# Nanobody variants against a DUF1488 family protein

The target is a DUF1488 family protein from Burkholderiaceae, possibly a single domain of it. The site combines a strand near the amino terminus, its flanking loops and one face of a helix.

Target sequence: MSSHSLIWAAVPHNSDGVVFQIRIVHGLQRFHVSRRALEDAFDLEPRASDAKQLQHFYSHLTRILARAGEKRSICGSDTVPLQAADFTSTSRESFTSSRHAMA

Starting nanobody: QLQLVESGGGLVQAGGSLRLSCTASGFMASMGWFRQGPGKEREFVASIINLDGTTYYADSVKGRFTISRDNAKNTLYLQMNSLKSEDTAVYYCAAGPPPRLTRASEVKYWGKGTRVTVSS

The two are predicted to dock like this:
Amino acid sequence: MSSHSLIWAAVPHNSDGVVFQIRIVHGLQRFHVSRRALEDAFDLEPRASDAKQLQHFYSHLTRILARAGEKRSICGSDTVPLQAADFTSTSRESFTSSRHAMA
Amino acid sequence: QLQLVESGGGLVQAGGSLRLSCTASGFMASMGWFRQGPGKEREFVASIINLDGTTYYADSVKGRFTISRDNAKNTLYLQMNSLKSEDTAVYYCAAGPPPRLTRASEVKYWGKGTRVTVSS
Repeated sequence: MSSHSLIWAAVPHNSDGVVFQIRIVHGLQRFHVSRRALEDAFDLEPRASDAKQLQHFYSHLTRILARAGEKRSICGSDTVPLQAADFTSTSRESFTSSRHAMA
Repeated sequence: QLQLVESGGGLVQAGGSLRLSCTASGFMASMGWFRQGPGKEREFVASIINLDGTTYYADSVKGRFTISRDNAKNTLYLQMNSLKSEDTAVYYCAAGPPPRLTRASEVKYWGKGTRVTVSS
């Protein structure tokens, strides 16, 4: 399990997924994986509790971190959003097409 | 940013009870309470793994303090019974990653603290 690069993770107050921070080669980067992404790409049950969202995040951490790393390399914002489309094969093509100012 | 806001501190007589609350702006894997007495370093009091409900207590508070959580209110509680003068301290809500939160070095976020004074 490659969790040594993860600094922290939390479900925000609005219960919309998980906000997390990882250590990368040149510093720290914050991400937000939406509830919709957890539901659609990782089969989270609708209306899951905060505890279940966070458990699901940790259960799929390797895949989530891999996609976060790929999107970070093409998107430079303070908090990089990860949505359901980021975890499908078709979504990877949209991230290579200049999403420079996602803020 | 994750924010932690403590409340419930105050002055209480020895033998009395007090309940501390910590409202969080998010849900983390582990939360807990630390305290800092006059001239001392912060020390562990109690923690809970929010993911599965497992609790840990410092030996000095076992049987007297109970940590619990209300998921609907996103609030952590510390019920303090049979208070002693040695319990006088600033109590800090703390949050951090798994597996557990029992040392200050593991804490990622601290609250600002709430003062508990136990008079004899």

Every structure and binding outcome described here is computed rather than measured. Numbering is sequential along each chain and follows no antibody scheme. Each mutant is made from, and compared with, the working design, meaning the best binder so far. At first that is the starting nanobody, which cannot be placed on the target with confidence.

## Proline 97 to histidine

Changing proline 97 to histidine, in the binder's CDR3 loop, gives a large predicted gain. A defined complex now appears, with His97 lying against target Leu6 and Tyr58 and hydrogen bonding to the Leu6 backbone and to Tyr58. Unlike proline, histidine offers a flat ring with polar nitrogens, which probably lets it bridge the loop and the helix. His97 is carried forward.

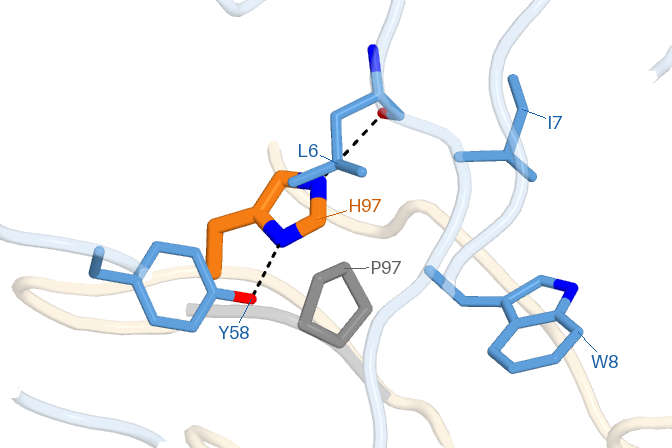
Proline 97 to histidine, with the old side chain gray, the new one orange, and target Leu6, Ile7, Trp8 and Tyr58 blue. In every panel, a dashed line is a polar contact in that particular model; a bond that most other predictions lack is treated as absent in the text.

## Glycine 96 to isoleucine

Next door, glycine 96 to isoleucine is predicted to be severely damaging. Gly96 only grazes target Tyr58, yet with isoleucine there the binder has no reliable placement. A branched side chain may not fit, or the base of the loop may need glycine's backbone freedom. Gly96 stays.

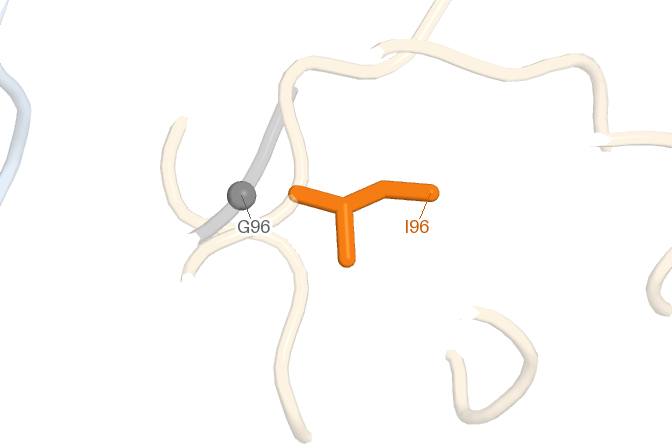
Glycine 96 to isoleucine, overlaid on the earlier pose, with no target residue near enough to draw.

## Lysine 108 to phenylalanine

At the other end of CDR3, lysine 108 to phenylalanine is predicted to be strongly advantageous. The lysine hardly reaches target Leu6 and Ile7, whereas the phenyl ring rests against Ile7 and Trp8, a nonpolar patch that plausibly suits it better than a charged chain. Binder His97 also shifts its backbone hydrogen bond from target Leu6 to Ile7. Phe108 joins the working design.

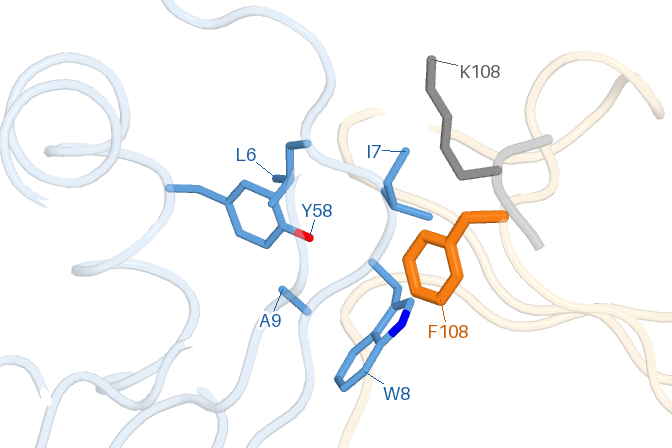
Lysine 108 to phenylalanine, beside target Leu6, Ile7, Trp8, Ala9 and Tyr58.

## Histidine 97 to glycine

A large predicted loss follows from changing histidine 97 to glycine. In the working design, His97 nestles among target Leu6, Trp8 and Tyr58 and hydrogen bonds to Tyr58 and the Ile7 backbone. Glycine has no side chain to offer, and the complex becomes uncertain, which suggests that the histidine is an anchor. It is retained.

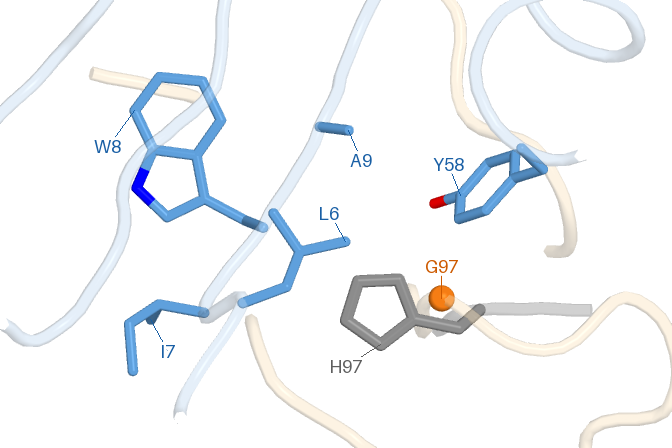
Histidine 97 to glycine, overlaid on the earlier pose with target Leu6, Ile7, Trp8, Ala9 and Tyr58.

## Phenylalanine 108 to histidine

The phenylalanine 108 to histidine change is predicted to be highly damaging. His108 still meets target Ile7 and Trp8 and adds a hydrogen bond to Trp8, which binder Tyr109 now touches too. However, binder His97 loses its Trp8 contact and its hydrogen bonds to Tyr58 and the Ile7 backbone. The more polar ring seems to gain locally at the anchor's expense, so Phe108 stays.

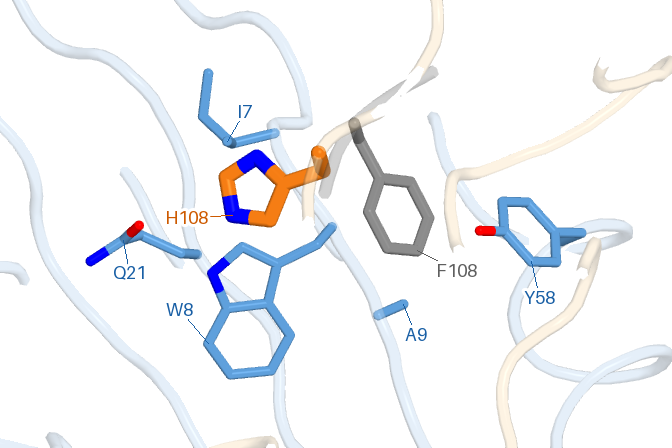
Phenylalanine 108 to histidine, among target Ile7, Trp8, Ala9, Gln21 and Tyr58.

## Glycine 26 to isoleucine

In the binder's CDR1, glycine 26 to isoleucine brings a large predicted loss. Gly26 just brushes target Val11, and the mutant finds no convincing binding position. As at position 96, a glycine with little contact may matter for the room it leaves or the turn it allows. The change is dropped.

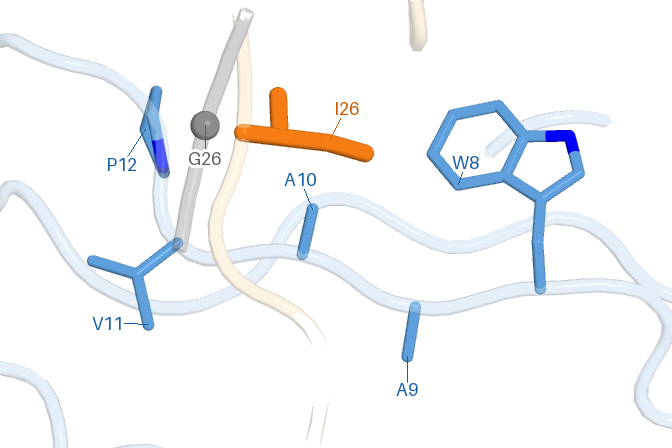
Glycine 26 to isoleucine, overlaid on the earlier pose with target Trp8 through Pro12.

## Alanine 29 to glycine

Trimming alanine 29 to glycine is predicted to be tolerated, with no clear difference. The alanine methyl sits against target Tyr58, while glycine merely skims Leu54. Binder Leu51 also loses its backbone hydrogen bond to target Gln55. Neither lost interaction appears essential, but with nothing gained, the working design keeps Ala29.

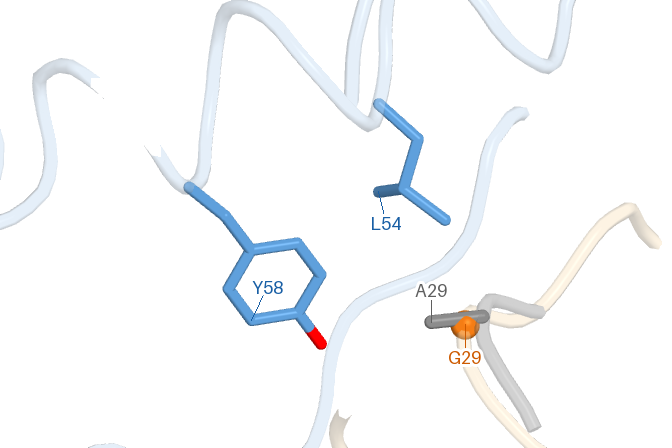
Alanine 29 to glycine, facing target Leu54 and Tyr58.

## Histidine 97 to isoleucine

Changing histidine 97 to isoleucine is predicted to be very damaging. Where histidine ties target Leu6, Ile7 and Trp8 to Tyr58, isoleucine yields no trustworthy complex. Together with the proline and glycine results, this suggests that the position needs histidine's shape or hydrogen bonding, which nonpolar bulk cannot supply. His97 remains.

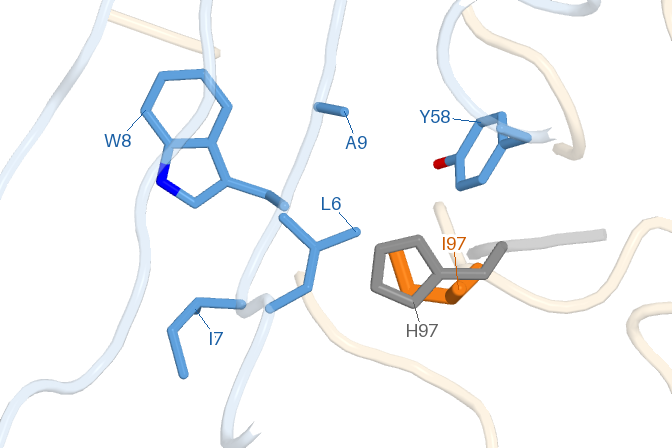
Histidine 97 to isoleucine, overlaid on the earlier pose with target Leu6, Ile7, Trp8, Ala9 and Tyr58.

## Leucine 51 to methionine

In CDR2, leucine 51 to methionine is predicted to be neutral. Binder Leu51 lies along the target helix at Ala51, Leu54 and Gln55, with its backbone hydrogen bonded to Gln55. Methionine keeps only the packing against Leu54 and Gln55, which apparently suffices for a flexible hydrophobic chain of similar size. Leucine is kept.

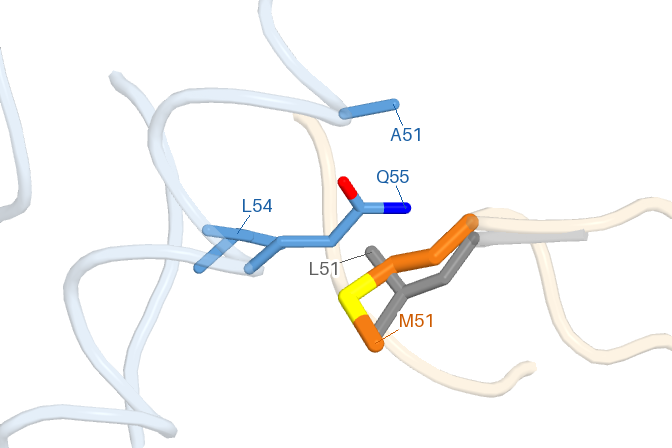
Leucine 51 to methionine, against target Ala51, Leu54 and Gln55.

## Leucine 51 to tyrosine

The leucine 51 to tyrosine mutant shows a large predicted loss and is set aside. Leucine's fit against target Ala51, Leu54 and Gln55 gives way to an undefined binding mode. A long, rigid ring may be hard to accommodate where methionine can bend, though there is no dependable structure to confirm a clash.

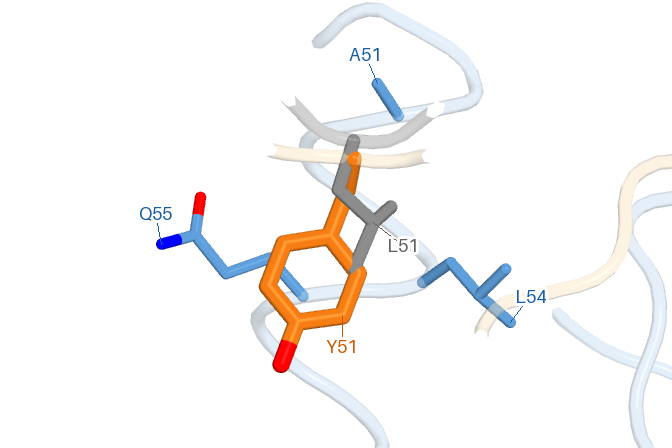
Leucine 51 to tyrosine, with target Ala51, Leu54 and Gln55.

## Isoleucine 49 to asparagine

Isoleucine 49 to asparagine is predicted to be advantageous. Neither residue, at the start of the binder's CDR2, touches the target consistently, so the contacts do not explain the result. An indirect effect on loop shape is possible. Asn49 enters the working design alongside His97 and Phe108.

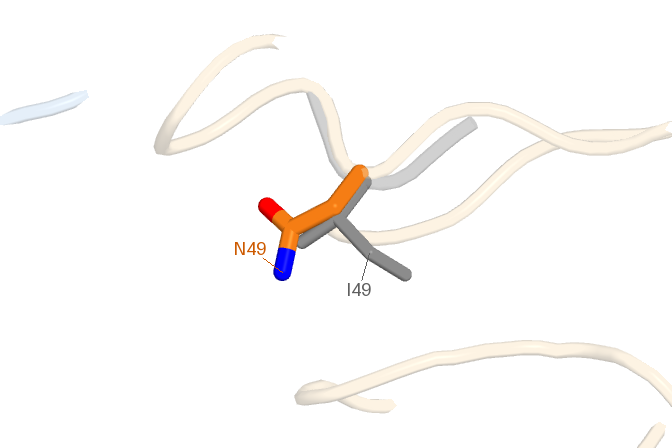
Isoleucine 49 to asparagine, with no target residue close enough to show.

## Phenylalanine 108 to tyrosine

Changing phenylalanine 108 to tyrosine is predicted to be tolerated, without net benefit. The ring still covers target Ile7 and Trp8, and a hydrogen bond forms to the Ala9 backbone. Meanwhile, binder His97 loses contact with Trp8, and binder Leu51 loses its hydrogen bond to Gln55. Preserving the six-membered ring seems to count for more than adding a hydroxyl. Phe108 stays.

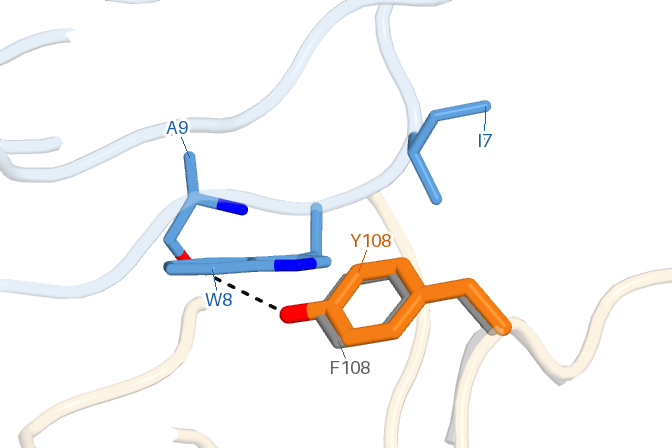
Phenylalanine 108 to tyrosine, beside target Ile7, Trp8 and Ala9.

## Leucine 51 to isoleucine

There is no appreciable predicted gain or loss from leucine 51 to isoleucine. Like methionine, isoleucine holds target Leu54 and Gln55 but gives up target Ala51 and the backbone hydrogen bond. Binder Ala29 picks up a contact with Leu54. This part of the helix appears to accept several aliphatic shapes, and Leu51 is left in place.

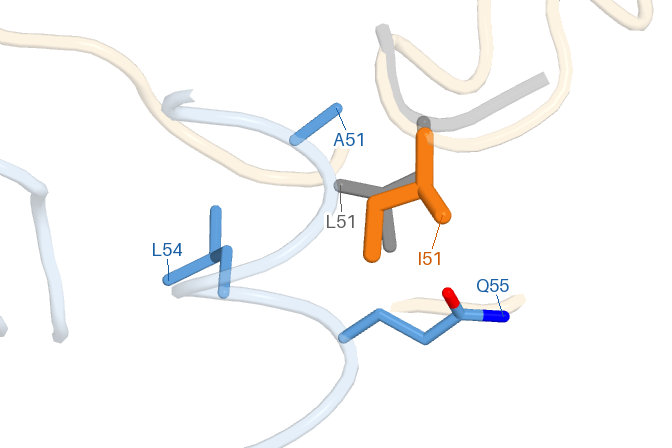
Leucine 51 to isoleucine, next to target Ala51, Leu54 and Gln55.

## Phenylalanine 108 to methionine

Phenylalanine 108 to methionine is predicted to be damaging. Methionine reaches target Ile7 but lets go of Trp8, and a new contact between binder Ala29 and target Leu54 does not compensate. A thin, flexible chain probably covers this stretch of strand less well than a ring does. The change is not adopted.

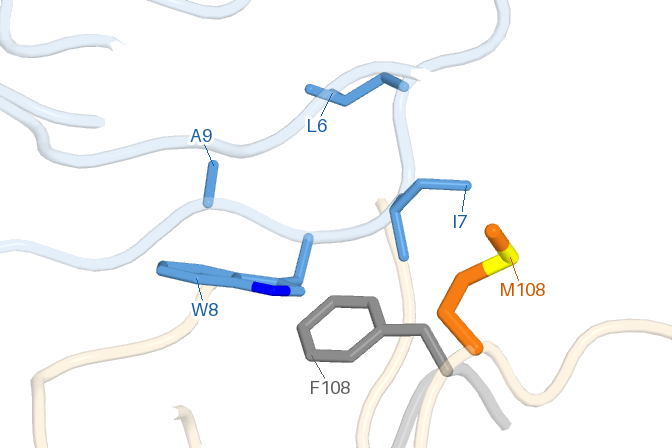
Phenylalanine 108 to methionine, with target Leu6, Ile7, Trp8 and Ala9.

## Phenylalanine 108 to isoleucine

With phenylalanine 108 to isoleucine, the result is a predicted loss. Here target Trp8 is retained and Ile7 is released. Binder His97 also stops packing against Trp8 and Tyr58, and binder Leu51 loses its hydrogen bond to Gln55. Hydrophobicity alone again looks insufficient, so the phenylalanine remains.

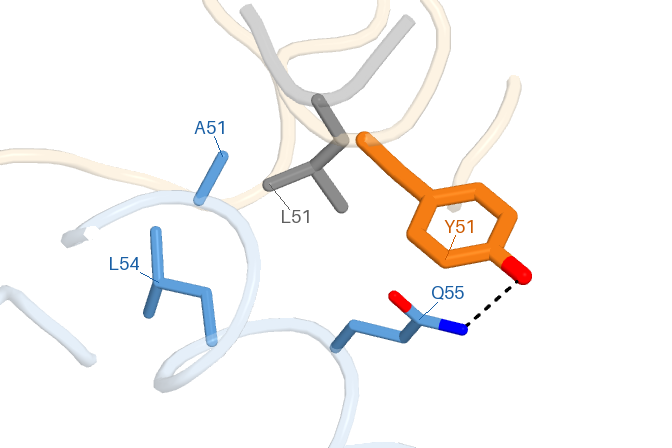
Phenylalanine 108 to isoleucine, near target Ile7, Trp8 and Ala9.

## Leucine 51 to tyrosine, with Asn49 present

Leucine 51 to tyrosine, now made in the binder carrying Asn49, is again predicted to be severely damaging. Leucine sits on target Ala51, Leu54 and Gln55, but the tyrosine mutant cannot be positioned reliably. The nearby asparagine evidently does not make the ring acceptable, and Leu51 stays.

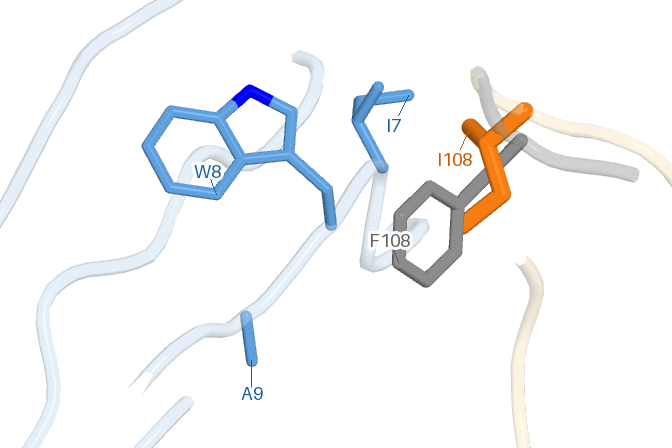
Leucine 51 to tyrosine, shown beside target Ala51, Leu54 and Gln55.

## Alanine 29 to leucine

Enlarging alanine 29 to leucine produces a large predicted loss. Alanine tucks against target Tyr58, whereas leucine leaves no credible complex. Since glycine is accepted here, the simplest reading is a size limit where CDR1 approaches the helix. Ala29 is retained.

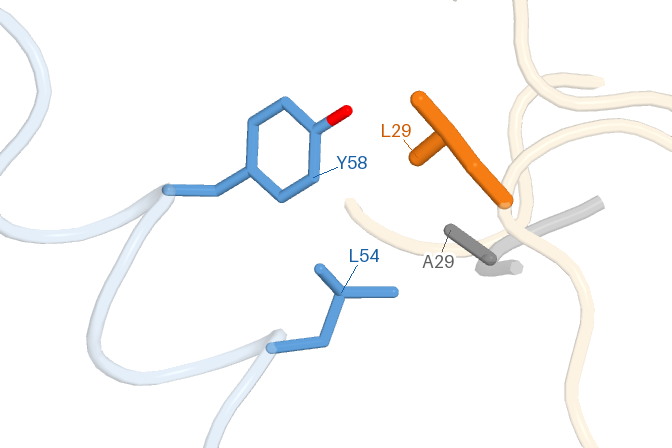
Alanine 29 to leucine, with target Leu54 and Tyr58.

## Phenylalanine 27 to methionine

In CDR1, phenylalanine 27 to methionine is predicted to be tolerated, about level with the working design. Phe27 contacts target Val11, Asp50, Ala51 and Leu54, and its backbone hydrogen bonds to that of Val11. Methionine keeps this bond but packs only against Asp50 and Ala51, and binder Leu51 loses its bond to Gln55. The main-chain pairing may matter more than the ring. Phe27 is kept.

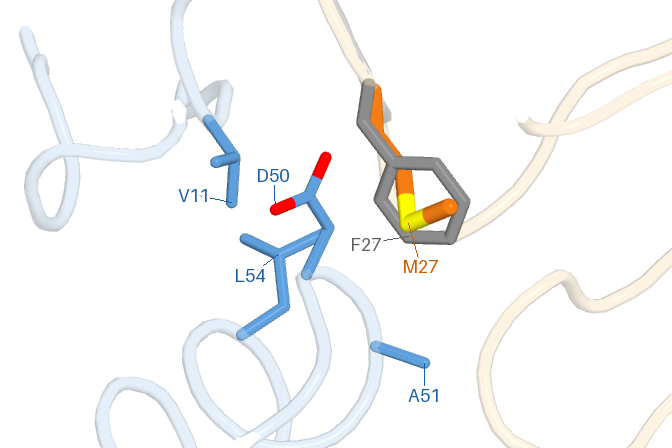
Phenylalanine 27 to methionine, among target Val11, Asp50, Ala51 and Leu54.

## Proline 98 to serine

Changing proline 98 to serine, in CDR3, is predicted to be strongly damaging. Proline leans on target Tyr58, while serine makes no lasting contact, and neighbouring His97 loses its packing and hydrogen bond with Tyr58. At target Trp8, binder Leu2 drops away as Met28 and Tyr109 move in, the latter with a hydrogen bond. Proline's rigidity probably helps hold His97 toward the helix, and Pro98 stays.

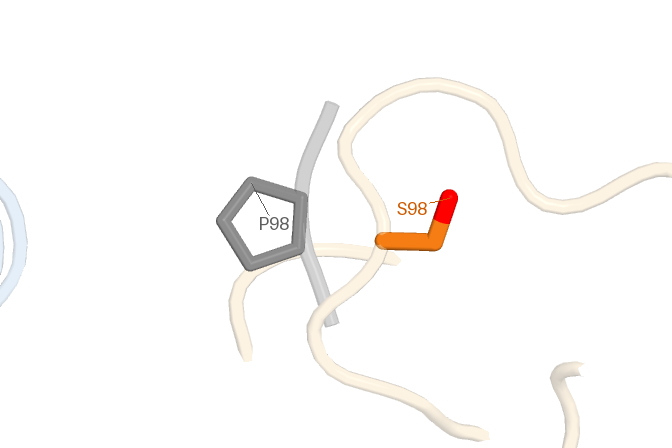
Proline 98 to serine, with the old binder overlaid on the new pose and no target residue near enough to draw.

## The resulting design

The best design overall combines proline 97 to histidine, lysine 108 to phenylalanine and isoleucine 49 to asparagine. It shows a large predicted gain over the start and has a confidently modelled interface.

Final nanobody: QLQLVESGGGLVQAGGSLRLSCTASGFMASMGWFRQGPGKEREFVASINNLDGTTYYADSVKGRFTISRDNAKNTLYLQMNSLKSEDTAVYYCAAGHPPRLTRASEVFYWGKGTRVTVSS

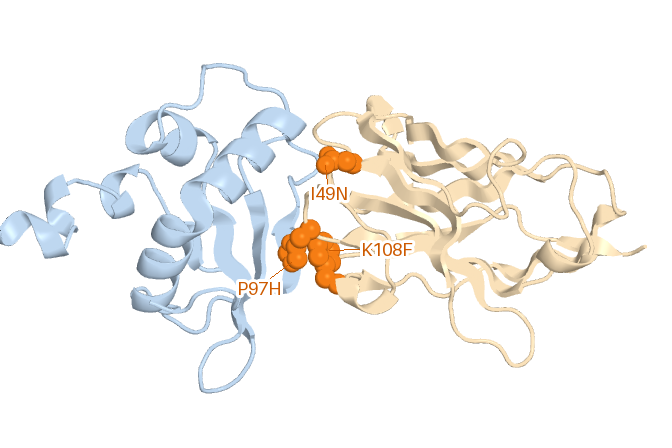
The whole final complex, with the target pale blue, the binder pale orange and the side chains that differ from the start as orange spheres.

## What this target wants from a binder

The predictions favor a binder that engages the target's strand and helix together. Binder His97 does this directly, joining target Leu6, Ile7 and Trp8 to Tyr58, with Pro98 beside it against Tyr58. At binder position 108, they favor phenylalanine or tyrosine across target Ile7 and Trp8.

Along the helix, the predictions favor a medium aliphatic side chain at binder position 51, whether leucine, isoleucine or methionine, and the backbone hydrogen bond there appears dispensable. Binder position 29 suits alanine or glycine, and position 27 accepts phenylalanine or methionine with its backbone paired to target Val11. Asparagine is preferred to isoleucine at binder position 49, for no visible reason. In the model, binder Leu2 also rests on target Trp8 and the Ser25 backbone bonds to target His13, though neither binder position is varied.

The predictions disfavor proline, glycine or isoleucine at binder position 97 and serine at 98. At 108, methionine and isoleucine fall short, and histidine and lysine fall far short. They also argue against adding bulk where the fit appears close, as with isoleucine in place of Gly26 or Gly96, leucine at 29 or tyrosine at 51.